# Questions on a Nanobody Interface: the AbiEii/AbiGii Toxin Family Protein from Microgenomates

## The surface and what covers it

The surface to study is a helical stretch rich in leucine, glutamine and charged side chains, bordered by a strand and a short loop. It belongs to a nucleotidyl transferase AbiEii/AbiGii toxin family protein from the Microgenomates group, and a nanobody covers it. Every structure and outcome below is a model's prediction; none is a laboratory result.

Target sequence: MIVQDQIRQLARKYQTTELNIRREYFQHLFLSYFYQQPQSQSVYFKGGTALKILYHSPRFSEDLDFSATDKDIREIEQAILSTLSEIKREGIEVELSEAKETSGGYLAIVNFGPSGYLVGTQLHISLREGEKRGEVVSVVNDFIPSYSLIQLSRDQLVGEKVKALLTRKKPP

Starting nanobody: EVQLVESGGGLVQAGGSLGLSCSASGLTVSDYSMGWYRQAPGKQREFVARIFDDGITLYADTVKGRFTISRDNAKNTVYLQMNSLKPEDTAVYYCSSFKRDSTSYWGQGTLVTVSS

In silico complex, binder last:
Amino acid sequence: MIVQDQIRQLARKYQTTELNIRREYFQHLFLSYFYQQPQSQSVYFKGGTALKILYHSPRFSEDLDFSATDKDIREIEQAILSTLSEIKREGIEVELSEAKETSGGYLAIVNFGPSGYLVGTQLHISLREGEKRGEVVSVVNDFIPSYSLIQLSRDQLVGEKVKALLTRKKPP
Amino acid sequence: EVQLVESGGGLVQAGGSLGLSCSASGLTVSDYSMGWYRQAPGKQREFVARIFDDGITLYADTVKGRFTISRDNAKNTVYLQMNSLKPEDTAVYYCSSFKRDSTSYWGQGTLVTVSS
Repeated sequence: MIVQDQIRQLARKYQTTELNIRREYFQHLFLSYFYQQPQSQSVYFKGGTALKILYHSPRFSEDLDFSATDKDIREIEQAILSTLSEIKREGIEVELSEAKETSGGYLAIVNFGPSGYLVGTQLHISLREGEKRGEVVSVVNDFIPSYSLIQLSRDQLVGEKVKALLTRKKPP
Repeated sequence: EVQLVESGGGLVQAGGSLGLSCSASGLTVSDYSMGWYRQAPGKQREFVARIFDDGITLYADTVKGRFTISRDNAKNTVYLQMNSLKPEDTAVYYCSSFKRDSTSYWGQGTLVTVSS
């Protein structure tokens, strides 16, 4: 488990808050345990946090977003719940605000960390129509030992980001 | 052959209590992650509670503090004690089993109706 002195050092290194460091630590920990589950083989990591972690995008992102190629969302939910139990076994507090199927996939909303320092993250699984491709990548990071995950293919990941920027409404 | 059979559902007034049971055959409940789910008419199925093989529990926040999952290994049975029931708790409740690299099993469900 990451210790307070490491959190301070990383917050200075990345010129960010300790809250953001704790959130990124949980994101790495979740991804590491999740991609050890057999059910993760059809689940591809994407979105703003994937761009941050894998391609060093400067934009902060709080959510974990995934595309799934298989329609058995109940098996994916079980892998998510098993991942959270592994995190609890490390002594990290886990609060689960949502854990449900949606019309387009699955939603979990999780608060985690030591009491008094809980951070929230949303886990979104999208069931996508059409061909989806995954790429296995190694994640080398400052938070936990290197691990493997399956990202949405680079061209699809970039394509989704470009589409989102082109359709974005200007904020008021 | 694995069977999960829920029982204990019924009609209860808001604020009341109800205990659900899930009797398992063909598997040993202490070797599995056992869970409760619910589905209200016209709504998506949602997670309620889970007890893992090592005794760790997880609850949906909507039921935390009101519901308790437990198991009796000698009876091969999982329980869901539901207290302070609300009309929003009205649903069919399903028992389920999970073990890594194994097929998941589901019961037929038991109806819980909470009247205001």

Residues are numbered sequentially along each chain, not by an antibody scheme.

On the target, Leu81 and Leu84 form a greasy strip, with Gln78 and Glu75 toward one end and Lys88 and Arg89 toward the other. The strand from Glu95 to Glu101 runs alongside. In the starting nanobody, CDR2 lies on the leucines and reaches Arg89, while CDR3 meets Gln39, Glu75 and Gln78. The framework pairs backbone to backbone with the strand: Phe47 with Ala99, Arg45 with Glu101 and Asp61 with Leu96. This is the first working design.

## CDR3 at Gln78, CDR2 at Arg89

Binder Phe98, in CDR3, packs against target Gln39 and Gln78. What is the binding verdict on p.Phe98Val?

Unfavorable: weaker binding is predicted, so the working design stands. The model finds no dependable placement for Val98, so its contacts can't be read. Valine is smaller and lacks the aromatic ring, which probably leaves these glutamines less well covered.

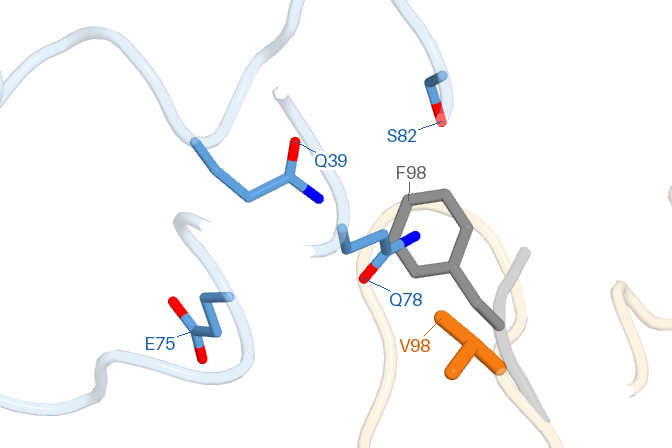
Close-up of p.Phe98Val near target Gln39, Glu75, Gln78 and Ser82, with the old side chain gray, the new one orange and the target blue. Only one of the repeated predictions is pictured each time, with dashes for its possible hydrogen bonds; the text goes by what most predictions agree on, which may be fewer bonds.

In CDR2, Ile56 rests on target Arg89. Does the p.Ile56Tyr variant bind more tightly or more loosely than the working design?

More loosely, by prediction, and the edit is dropped. No trustworthy pose shows where Tyr56 goes. The contacts don't explain the loss; the extra bulk may be hard to fit.

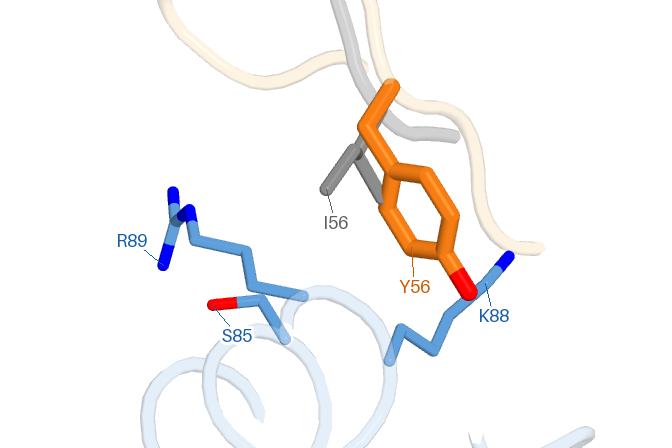
Close-up of p.Ile56Tyr, laid onto the earlier design's pose, near target Ser85, Lys88 and Arg89.

Arg50 packs on target Leu81, and Ile56 again sits on Arg89. Does p.Arg50Lys/p.Ile56Arg confer improved recognition of the target?

No, recognition is predicted to worsen, and the working design is kept. Neither new side chain is placed reliably. Arg56 would bring positive charge toward Lys88 and Arg89, a plausible source of repulsion, but the pair can't be untangled.

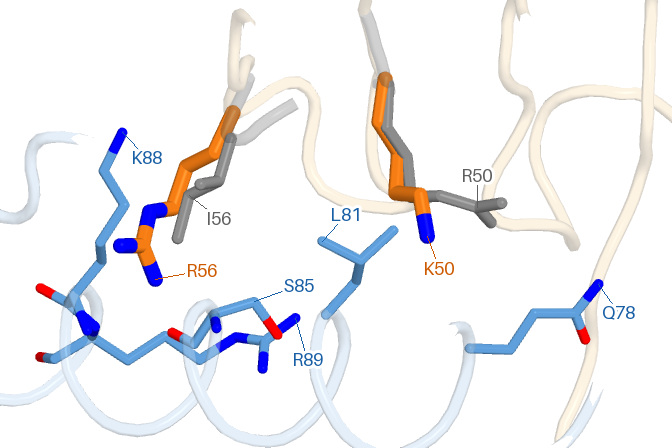
Close-up of p.Arg50Lys/p.Ile56Arg, laid onto the earlier design's pose, near target Gln78, Leu81, Ser85, Lys88 and Arg89.

Thr57 makes a hydrogen bond to target Lys88 through its own backbone, and Phe98 covers Gln39 and Gln78. Does the p.Thr57Asp/p.Phe98Leu variant lose affinity for the target?

No, affinity is predicted to be about preserved, which isn't enough to replace the working design. Asp57 keeps the backbone bond and adds a salt bridge with Lys88. Leu98 still packs on Gln78 but gives up Gln39, and binder Asp61 loses some of its hold on Leu96 and Ser97. These gains and losses may roughly cancel.

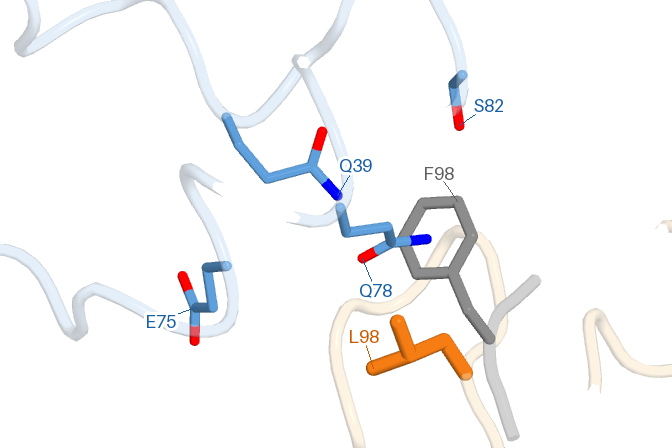
Close-up of p.Phe98Leu near target Gln39, Glu75, Gln78 and Ser82.

## CDR2 over the leucine strip

Asp53 only grazes target Arg89, while Leu58 packs on Leu81 and Leu84. Suppose p.Asp53Arg/p.Leu58Phe were present. Would this binder become a poorer one?

Yes, a poorer one is predicted, and neither edit is carried forward. The model can't place the new side chains with confidence. Arg53 puts like charge near Arg89, and Phe58 is bulkier than leucine; either could contribute.

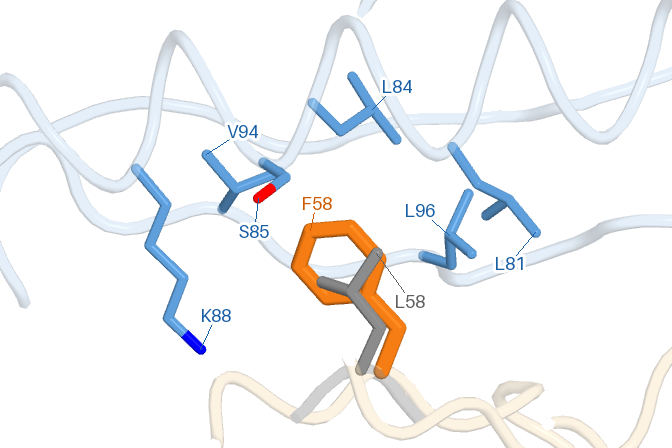
Close-up of p.Leu58Phe near target Leu81, Leu84, Ser85, Lys88, Val94 and Leu96.

Now take position 58 alone, with Leu58 on the same two leucines. What is the verdict on p.Leu58Tyr?

Unfavorable: the prediction is weaker binding, and Leu58 remains. Tyr58 has no settled position in the model. Tyrosine is larger and more polar than leucine, so it probably suits this greasy spot less well.

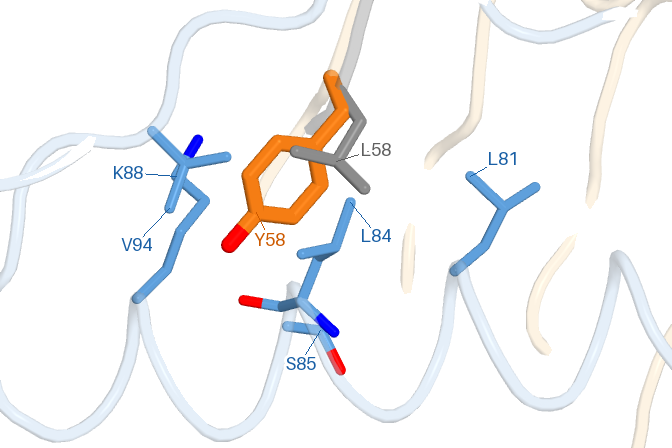
Close-up of p.Leu58Tyr, laid onto the earlier design's pose, near target Leu81, Leu84, Ser85, Lys88 and Val94.

## Both loops, and the edge of CDR2

Asp54 forms a salt bridge with target Arg89, and Phe98 packs on Gln39 and Gln78. With p.Asp54Glu/p.Phe98Ser, is binding tighter or looser than in the working design?

Looser, the model predicts, so the working design is unchanged. The new contacts are too uncertain to describe. Glu54 keeps the negative charge, whereas Ser98 gives up a large aromatic surface. That makes serine the likelier culprit, though the pair doesn't prove it.

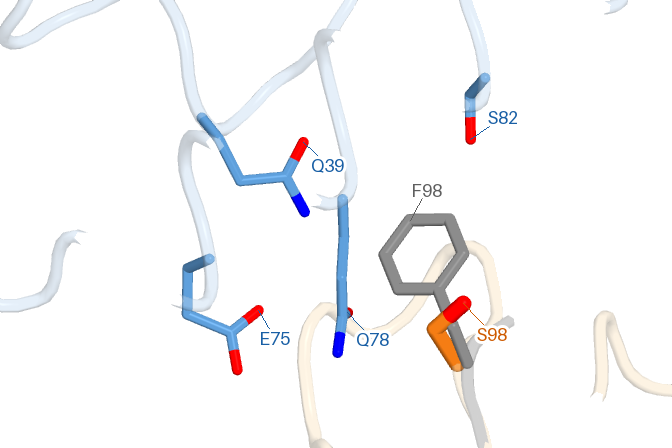
Close-up of p.Phe98Ser, laid onto the earlier design's pose, near target Gln39, Glu75, Gln78 and Ser82.

Arg50 packs on Leu81, beside Phe98 on its two glutamines. Does p.Arg50Gly/p.Phe98Asp improve recognition?

No, recognition is predicted to worsen, and both edits are set aside. No firm pose emerges. Asp98 swaps a greasy ring for a negative charge in a neighborhood that includes target Glu75, which probably hurts; the share due to Gly50 is unknown.

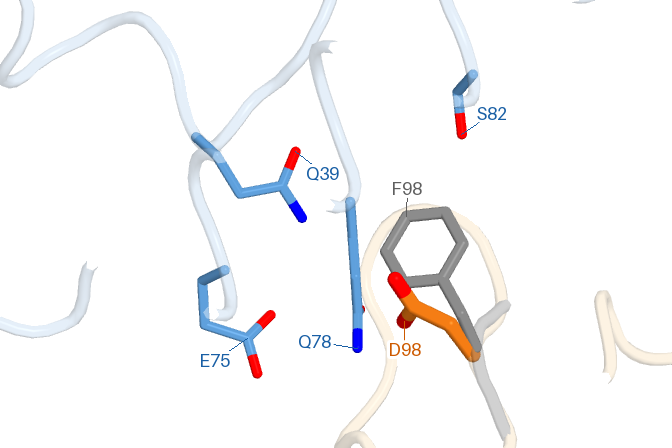
Close-up of p.Phe98Asp, laid onto the earlier design's pose, near target Gln39, Glu75, Gln78 and Ser82.

Tyr59, at the end of CDR2, comes only marginally near target Leu96. Does the p.Tyr59Val variant lose affinity?

Yes, a loss of affinity is predicted, and Tyr59 stays. Val59 can't be placed reliably. So slight a contact doesn't explain the result; tyrosine may matter more to the nanobody's own shape than to the target.

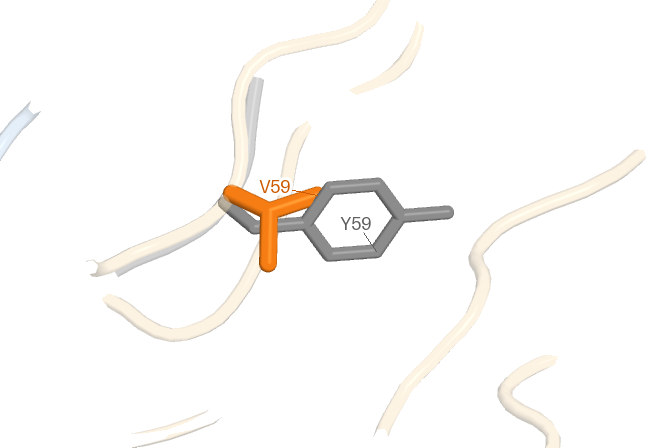
Close-up of p.Tyr59Val, where no target residue is close enough to be drawn.

Return to Asp54 and its salt bridge with Arg89. Suppose p.Asp54Pro were present. Would the binder be poorer?

Yes, poorer by prediction, and the working design holds. Pro54 has no dependable pose, but proline carries no charge and can't form that salt bridge, which is the likely reason.

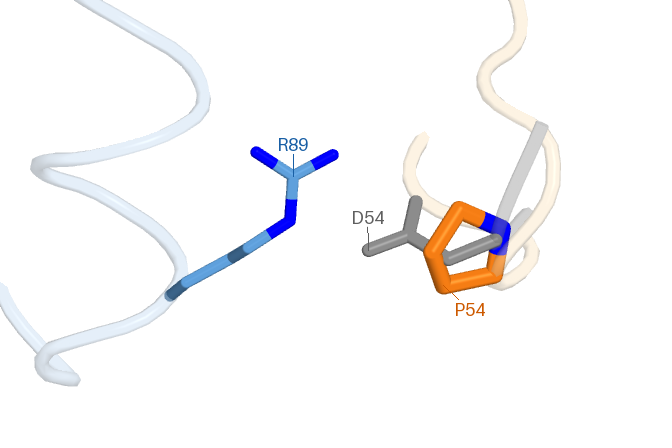
Close-up of p.Asp54Pro, laid onto the earlier design's pose, near target Arg89.

## The middle of CDR2 and its neighbors

Phe52 packs on target Leu81, Ser82 and Ser85. What is the verdict on p.Phe52Leu?

Favorable: stronger binding is predicted, and this variant becomes the working design. Leu52 itself touches less, keeping only Ser85. Elsewhere, binder Tyr37 now packs on Leu81 and Phe98 on Ser82. The smaller side chain may make room for these neighbors.

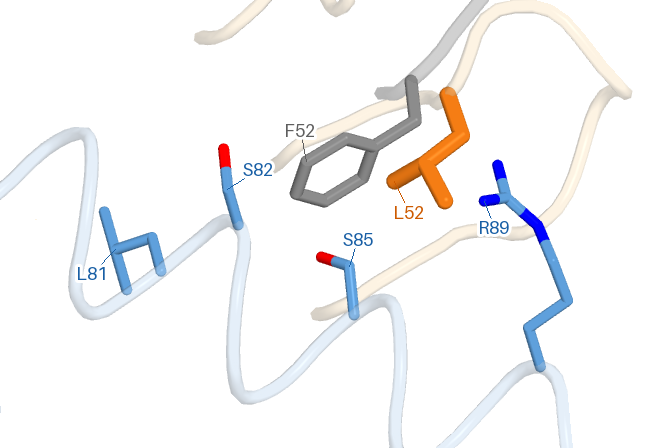
Close-up of p.Phe52Leu near target Leu81, Ser82, Ser85 and Arg89.

Ser97, next to Phe98 in CDR3, hardly meets target Gln78. Does p.Ser97Tyr make the binder hold more tightly or more loosely than the new working design?

Much more loosely, according to the prediction, so Ser97 is retained. The model offers no credible pose. Tyrosine is far larger than serine, and this part of the loop may have no space for it.

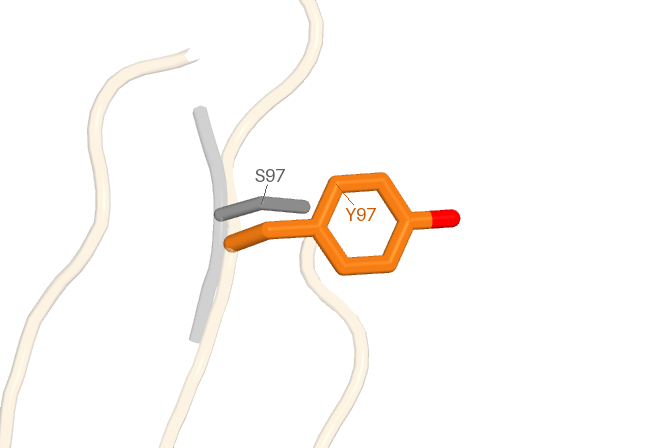
Close-up of p.Ser97Tyr, where no target residue is close enough to be drawn.

Tyr59 still has only a marginal contact with Leu96. Does p.Tyr59Asp confer improved recognition?

No, recognition is predicted to worsen greatly, and the edit is discarded. Asp59 isn't placed with confidence. Like valine before it, aspartate removes the aromatic ring, so the ring may be what counts, though the target contacts don't show why.

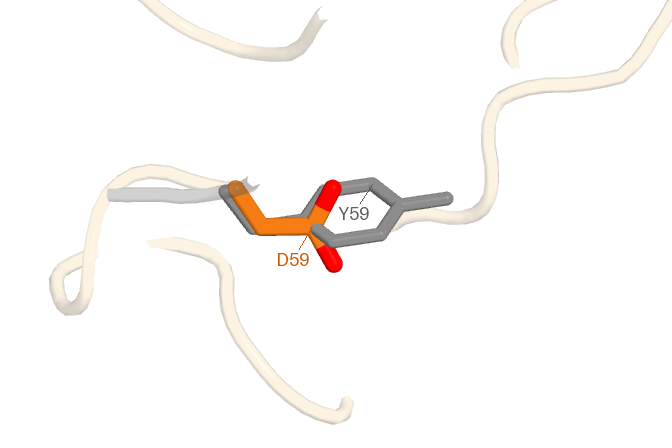
Close-up of p.Tyr59Asp, where no target residue is close enough to be drawn.

## Where CDR2 and CDR3 meet

In the working design, Arg50 hydrogen-bonds to target Gln78 and packs on Leu81 and Ser82. Phe98 packs on Gln39, Gln78 and Ser82. Does the p.Arg50Gly/p.Phe98Trp variant lose affinity?

No, it is predicted to gain affinity, by a large margin, and it becomes the working design. Gly50 makes no lasting contact. Trp98 packs on Gln78 and Leu81 and hydrogen-bonds to Ser82 and the backbone of Gln78. Tryptophan offers both a broad aromatic surface and a polar group, which likely helps, but the two edits arrive together and can't be credited separately.

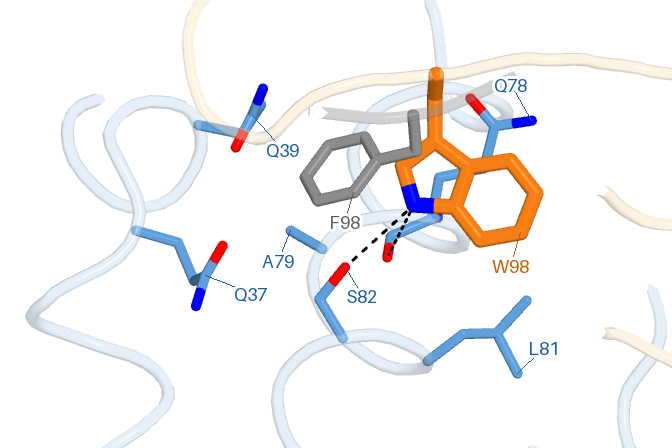
Close-up of p.Phe98Trp near target Gln37, Gln39, Gln78, Ala79, Leu81 and Ser82.

Leu52 now packs on Ser85 alone. Suppose p.Leu52Phe were present, restoring the original residue. Would this binder become poorer?

No, a better one is predicted, and Phe52 is carried forward. It packs on Leu81 as well as Ser85, while Leu58 moves from Leu81 to Leu96. With Gly50 and Trp98 nearby, the larger ring may now fit better than it did at first.

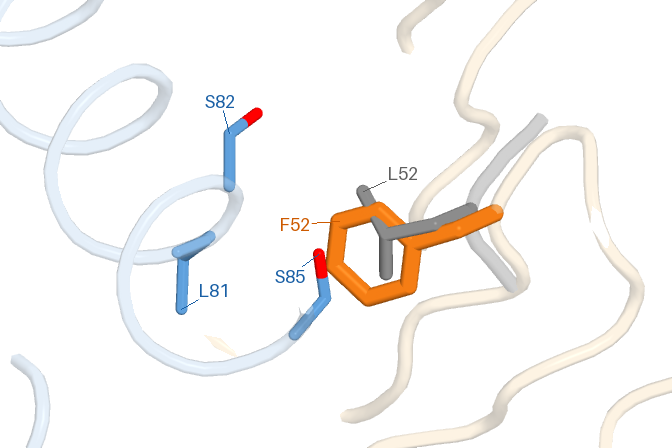
Close-up of p.Leu52Phe near target Leu81, Ser82 and Ser85.

Thr103, late in CDR3, lies at the fringe of target Glu75. What is the verdict on p.Thr103Lys?

Indifferent: no real change is predicted, and Thr103 stays. Lys103 remains at the fringe, with no salt bridge to Glu75, although neighboring Ser104 gains a hydrogen bond there. Opposite charge seems to add little without close contact.

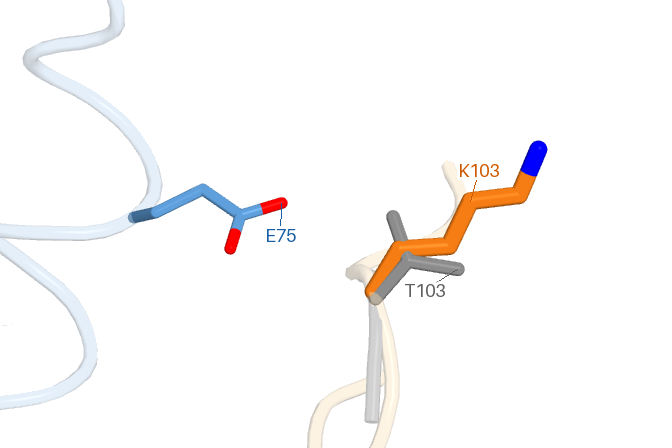
Close-up of p.Thr103Lys near target Glu75.

## What this target wants from a binder

The best design overall is the one carrying Gly50, Phe52 and Trp98. It differs from the start only at positions 50 and 98, and is predicted to bind far better.

Final nanobody: EVQLVESGGGLVQAGGSLGLSCSASGLTVSDYSMGWYRQAPGKQREFVAGIFDDGITLYADTVKGRFTISRDNAKNTVYLQMNSLKPEDTAVYYCSSWKRDSTSYWGQGTLVTVSS

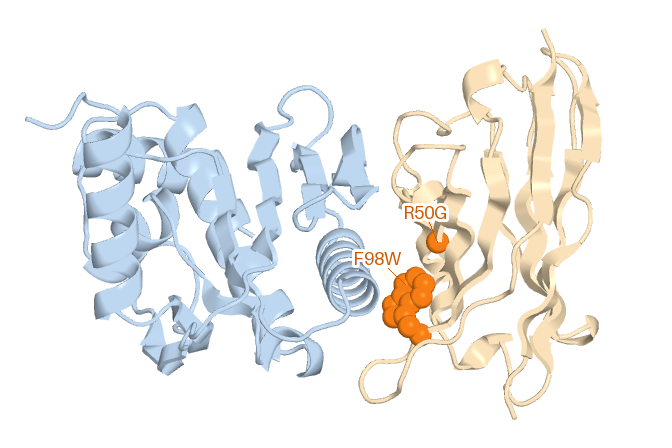
The whole final complex, with the target pale blue, the binder pale orange and the side chains that differ from the start as orange spheres.

The predictions favor a large aromatic residue at binder position 98, over target Gln78 and Leu81. Tryptophan does best, though only alongside Gly50; valine alone does worse, as do the pairs containing serine or aspartate. Leucine holds even, but with Thr57Asp beside it.

Position 58 favors leucine over bulkier aromatics on the greasy strip. Position 52 depends on its surroundings: leucine is preferred beside Arg50 and Phe98, phenylalanine beside Gly50 and Trp98. Position 54 favors an acid facing Arg89, with aspartate the safe choice, since glutamate was tried only with another edit. Position 56 favors isoleucine, and added positive charge near Lys88 and Arg89 looks unwise.

Tyr59 and Ser97 are best left alone despite their faint contacts. The framework's pairing with the strand, through Arg45, Phe47 and Asp61, is present from start to finish and was never tested by an edit, so keeping it is the cautious choice.